# Nanobody design against a helix-turn-helix regulator

The target was a helix-turn-helix transcriptional regulator from the Terrabacteria group, possibly a single domain of the full protein. Its mostly helical site combined a stretch of helix and loop with a later helical segment.

Target sequence: MHYGQVIKAKRQAQSLSSQKLADILGINRSALCLYETGKRNVSKNHAKIMENYINGRYDIAIRDMLLSNLRKKYEHLTGRKGLEFWE

Starting nanobody: QVQLVESGGGLVQAGDSLRLSCAASGRTASILILGWFRQALGKEREFVAVIFWGSGRTYYTDSVKGRFTISRDNAKNTVYLQMNSLKPEDTAVYYCARVLYADADRPPTDDDADYWGQGTQVTVSS

All structures and binding outcomes described here were computed, and none was measured. Residues are numbered sequentially along each chain, without an antibody numbering scheme.

At the start, the binder's CDR1 reached the target's Gly26 to Asn28 loop and its Ala61, Ile62 and Met65. CDR2 gathered around the target's Asp64, while CDR3 met its Arg57, Tyr58 and Ile60. Each round tested one binder mutation on the running best.

## The Asp64 helix and the Gly26 loop

Round 1 put arginine in place of Ser55 in CDR2, and the design ranked worse. The serine had hydrogen bonded to the target's Asp64 through both backbone and side chain, whereas the mutant had no reliable pose. Although arginine can pair with aspartate, it was probably too long for this close approach.

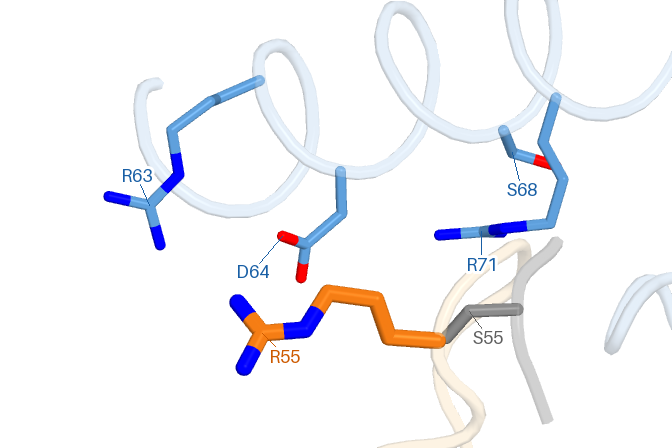
Arginine in place of Ser55 near the target's Arg63, Asp64, Ser68 and Arg71, with the old side chain gray, the new one orange and target residues blue. Only one of the repeated predictions is pictured each time, with dashes for its possible hydrogen bonds; a bond that most other predictions lack is treated as absent in the text.

In round 2, phenylalanine in place of Ser30 in CDR1 left the ranking about the same. Where serine had only grazed the target, the ring lay against its Ile24, Leu25 and Gly26. Losses elsewhere may have offset this: the binder's Arg27 left the target's Ile27 and Asn28, and its Asp103 left the target's Ile60.

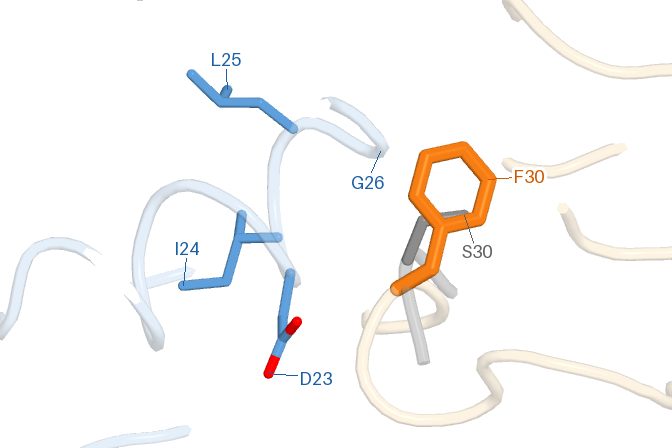
Phenylalanine in place of Ser30, with the target's Asp23, Ile24, Leu25 and Gly26.

Serine in place of Gly54 in CDR2, in round 3, was predicted to improve binding. Glycine had offered a backbone hydrogen bond to the target's Ser68. Serine kept it, added a backbone bond to the target's Lys72 and rested against its Met65. A small side chain apparently filled spare room without displacing the loop, and this design became the running best.

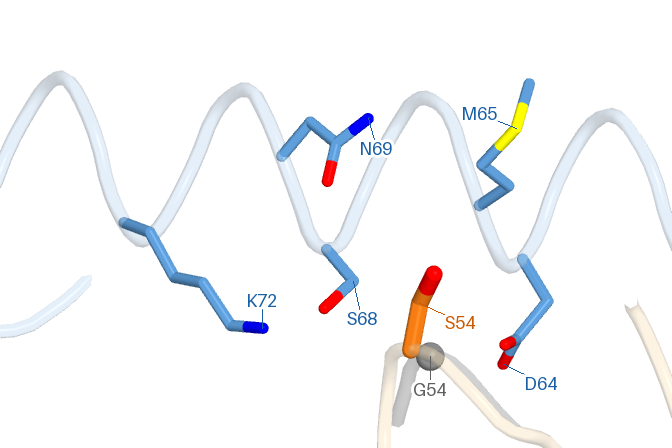
Serine in place of Gly54, with the target's Asp64, Met65, Ser68, Asn69 and Lys72.

Round 4 tried serine in place of Phe52 in CDR2 and gave a large predicted loss. The ring had covered the target's Ile60 and Asp64, and without it the complex could not be modelled with confidence. Serine presumably left too much of that surface uncovered.

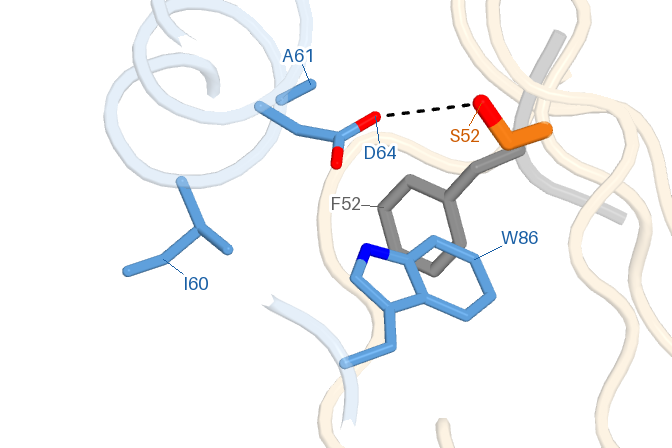
Serine in place of Phe52, with the target's Ile60, Ala61, Asp64 and Trp86.

## The CDR3 and CDR2 contacts

With glutamine in place of Leu100 in CDR3, round 5 ranked about level with the running best. Leucine's nonpolar contact with the target's Tyr58 gave way to a hydrogen bond with the target's Arg57. The binder's Arg106 also came near that arginine, bringing like charges together, and its Ser30 slipped off the target's Ile24. These changes may have cancelled out.

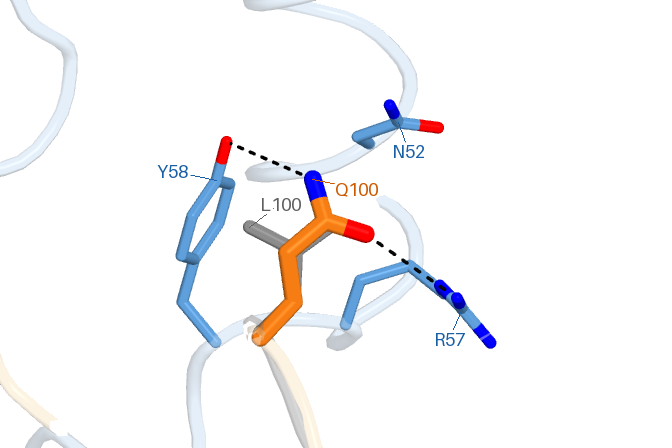
Glutamine in place of Leu100, with the target's Asn52, Arg57 and Tyr58.

In round 6, isoleucine in place of Ser54 ranked far worse. The pose shifted, taking this residue from the target's Met65, Ser68 and Lys72 to its Ile49 and Tyr58. The binder's Arg27, Ala29 and Ser30 lost contacts too. The branched side chain seemed to suit the original spot poorly.

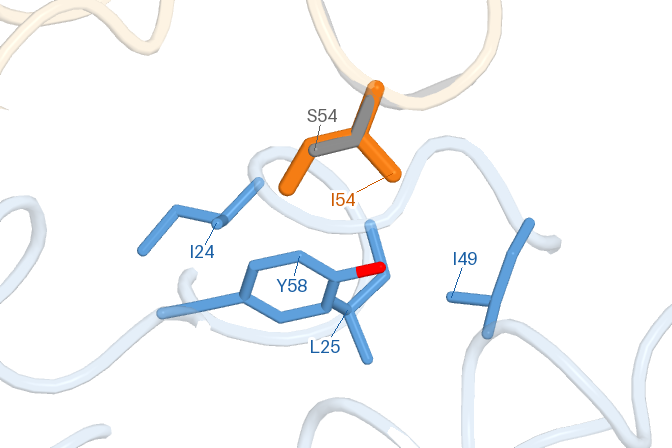
Isoleucine in place of Ser54, with the old binder laid onto the new pose and the target's Ile24, Leu25, Ile49 and Tyr58 drawn.

## CDR1 around the target's Ile24

Tyrosine in place of Leu32, in round 7, was predicted to impair binding severely. Leucine had nestled among the target's Ile24, Ala61, Ile62 and Met65, a hydrophobic patch joining the two parts of the site. Tyrosine yielded no dependable pose, perhaps because of its bulk or its polar hydroxyl.

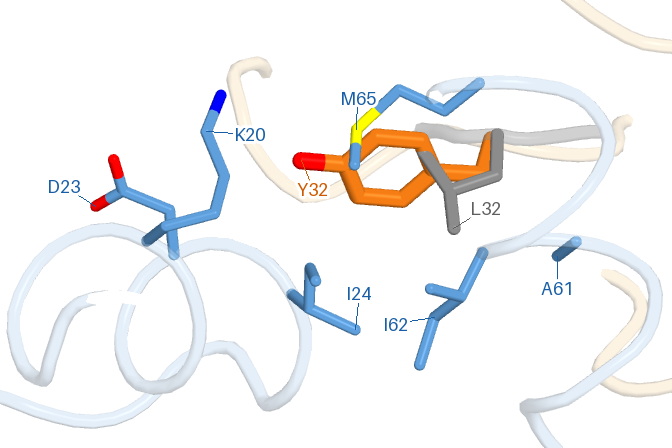
Tyrosine in place of Leu32, with the target's Lys20, Asp23, Ile24, Ala61, Ile62 and Met65.

Round 8 placed phenylalanine in place of Leu32 and also ranked far worse. Again, leucine's seat in the patch gave way to an uncertain pose. Since phenylalanine has no hydroxyl, the size and flat shape of the ring were the likelier problem in both rounds.

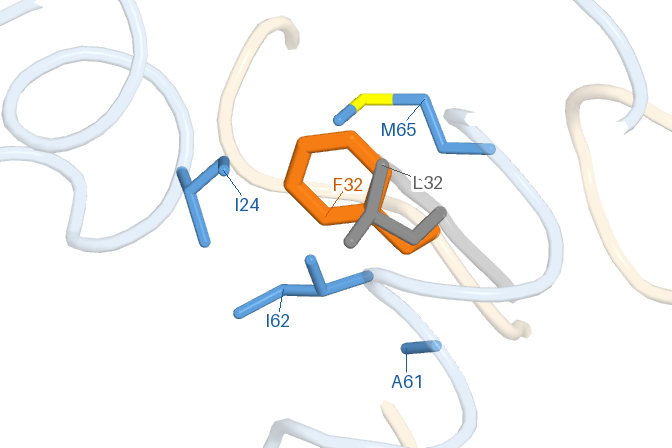
Phenylalanine in place of Leu32, with the target's Ile24, Ala61, Ile62 and Met65.

Arginine in place of Ser30 brought a predicted loss in round 9. Serine had by then been resting on the target's Ile24. Arginine instead lay along the target's Asp23 and Gly26 and hydrogen bonded to the Gly26 backbone, while the binder's Arg27 lost its hold on the target's Gly26 and Ile27. Unlike phenylalanine, it may have disturbed the loop without adding enough nonpolar contact in return.

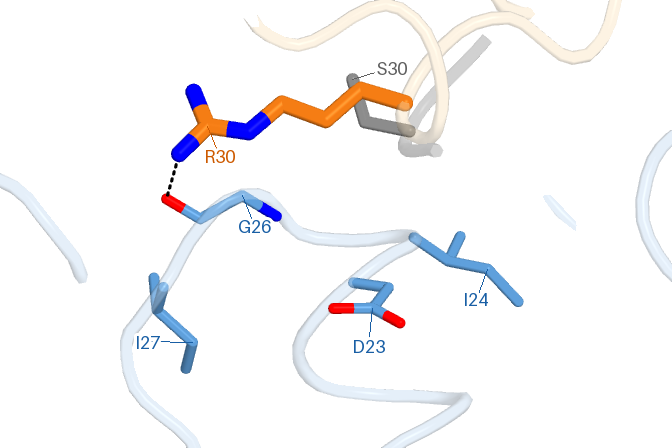
Arginine in place of Ser30, with the target's Asp23, Ile24, Gly26 and Ile27.

In round 10, glycine in place of Ser30 ranked better and became the running best. Glycine only brushed the target's Asp23 and Ile24, so the benefit probably came from letting its neighbors settle. The binder's Arg27 traded its hydrogen bond with the target's Asn28 for one to the Ala22 backbone and a salt bridge with Asp23. The backbone of the binder's Ala29 also bonded to the target's Lys20.

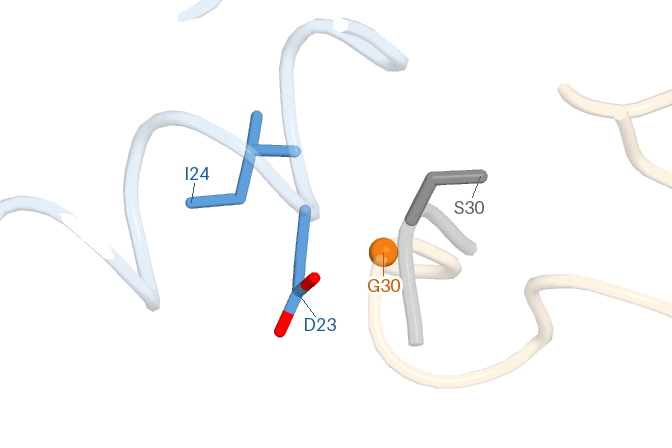
Glycine in place of Ser30, with the target's Asp23 and Ile24.

## The CDR2 and CDR1 flanks

Round 11, with glutamine in place of Phe52, produced a large predicted loss. Glutamine still touched the target's Asp64 but no longer covered its Ile60. Together with the serine result, this suggested that the position needed a broad hydrophobic face.

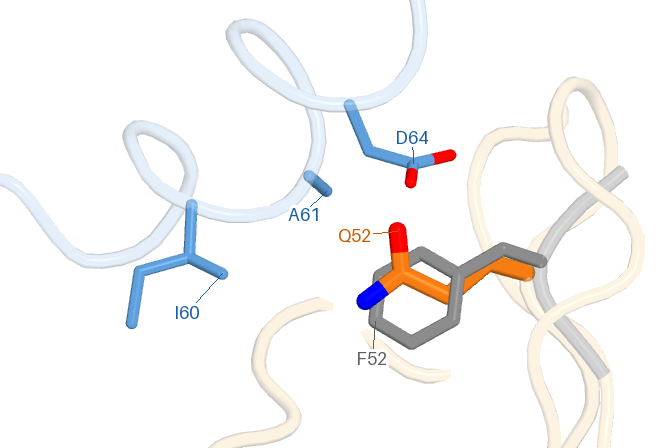
Glutamine in place of Phe52, with the target's Ile60, Ala61 and Asp64.

Isoleucine in place of Ser54 returned in round 12, now alongside Gly30, and again ranked far worse. This time it stayed against the target's Met65 and Ser68, but the backbone hydrogen bond to Ser68 was gone. Its bulk likely held the loop away from the helix.

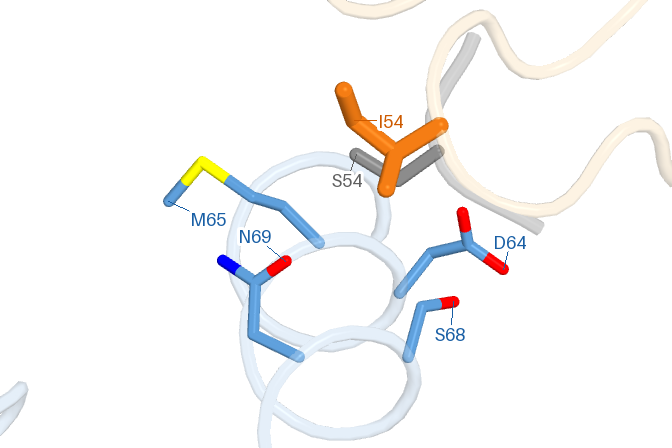
Isoleucine in place of Ser54, with the target's Asp64, Met65, Ser68 and Asn69.

Lysine in place of the binder's Arg27 made little predicted difference in round 13. Arginine had bonded to the backbone of the target's Ala22 and Ile27, paired with its Asp23 and leaned on its Gly26, whereas lysine merely skimmed its Asn28. The contacts did not explain the unchanged ranking, which cautioned against crediting Arg27 for the outcomes at position 30.

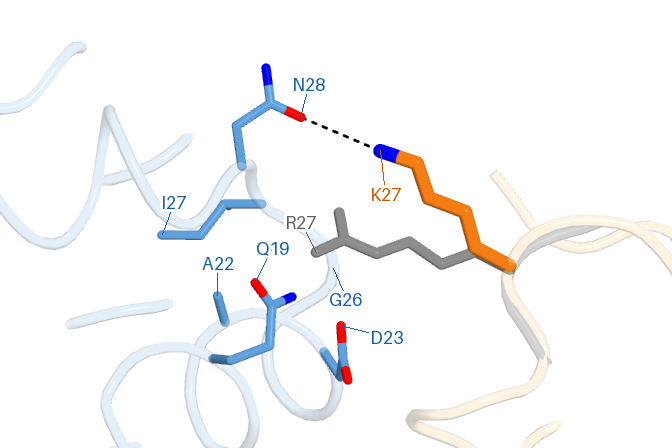
Lysine in place of Arg27, with the target's Gln19, Ala22, Asp23, Gly26, Ile27 and Asn28.

In round 14, asparagine in place of Gly30 was predicted to impair binding greatly. It touched more than glycine had, meeting the target's Ile24 and bonding to its Asp23 backbone. However, the binder's Ala29 lost its bond to the target's Lys20, and its Arg27 left the target's Ala22 and Gly26. Asparagine apparently undid the loop arrangement that glycine had allowed.

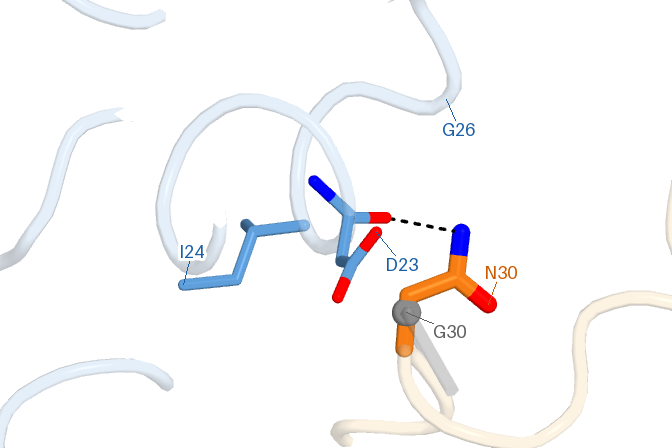
Asparagine in place of Gly30, with the target's Asp23, Ile24 and Gly26.

## CDR3 along the target's Arg57 to Ile60

Round 15 put isoleucine in place of Leu100, for a predicted gain that made it the running best. Leucine had lain against the target's Tyr58, and isoleucine also reached the target's Arg57. Branching nearer the backbone may have let it cover both, whereas glutamine had swapped one contact for another.

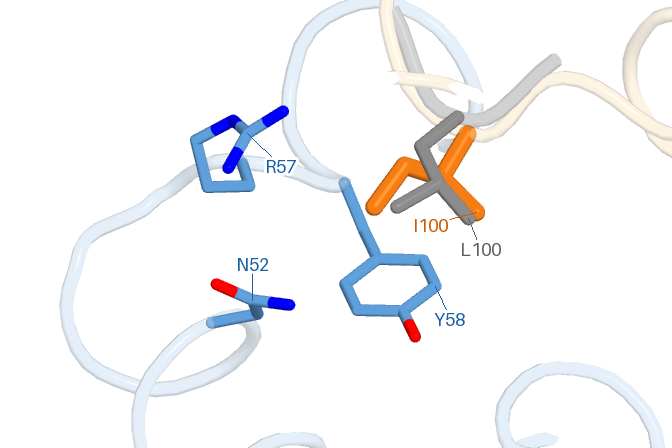
Isoleucine in place of Leu100, with the target's Asn52, Arg57 and Tyr58.

Threonine in place of Asp103 in CDR3 ranked about the same in round 16 and was not kept. Aspartate had rested on the target's Ile60, which threonine hardly reached. Neither that contact nor the negative charge appeared to matter much.

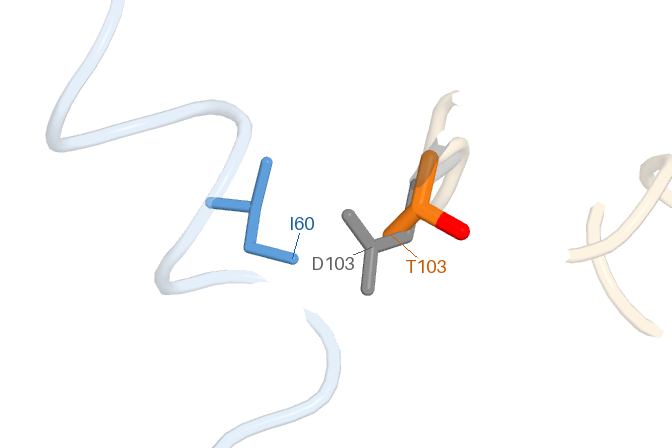
Threonine in place of Asp103, with the target's Ile60.

## The complex as a whole

The best design overall came from round 15 and carried Gly30, Ser54 and Ile100. It ranked far better than the start, and its interface was predicted with confidence.

Final nanobody: QVQLVESGGGLVQAGDSLRLSCAASGRTAGILILGWFRQALGKEREFVAVIFWSSGRTYYTDSVKGRFTISRDNAKNTVYLQMNSLKPEDTAVYYCARVIYADADRPPTDDDADYWGQGTQVTVSS

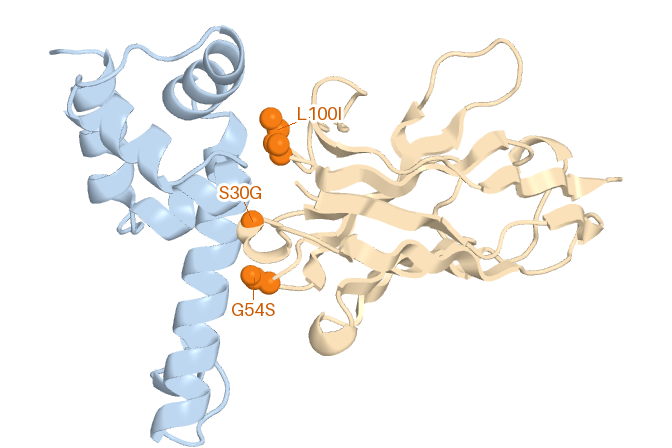
The whole final complex, with the target pale blue, the binder pale orange and the side chains that differ from the start as orange spheres.

## What the predictions favored

The predictions favored a closely fitted hydrophobic center. The binder's position 32 suited leucine, seated among the target's Ile24, Ala61, Ile62 and Met65, and rejected both aromatic rings tried. Position 52 suited phenylalanine over the target's Ile60, and tolerated neither polar replacement. At position 100, isoleucine against the target's Arg57 and Tyr58 ranked best.

Around this center, small residues were preferred. Serine at binder positions 54 and 55 kept backbone hydrogen bonds to the target's Asp64, Ser68 and Lys72, and glycine at 30 let CDR1 settle by the target's Lys20 and Asp23. Salt bridges from the binder's Arg57 to the target's Asp64, and from the binder's Asp112 to the target's Arg57, persisted but were not tested. Binder positions 27 and 103 each tolerated the replacement tried.

The predictions argued against isoleucine at binder position 54, arginine at 55, and arginine or asparagine at 30. A new contact at the mutated residue was no assurance of a gain when the surrounding loop lost its own.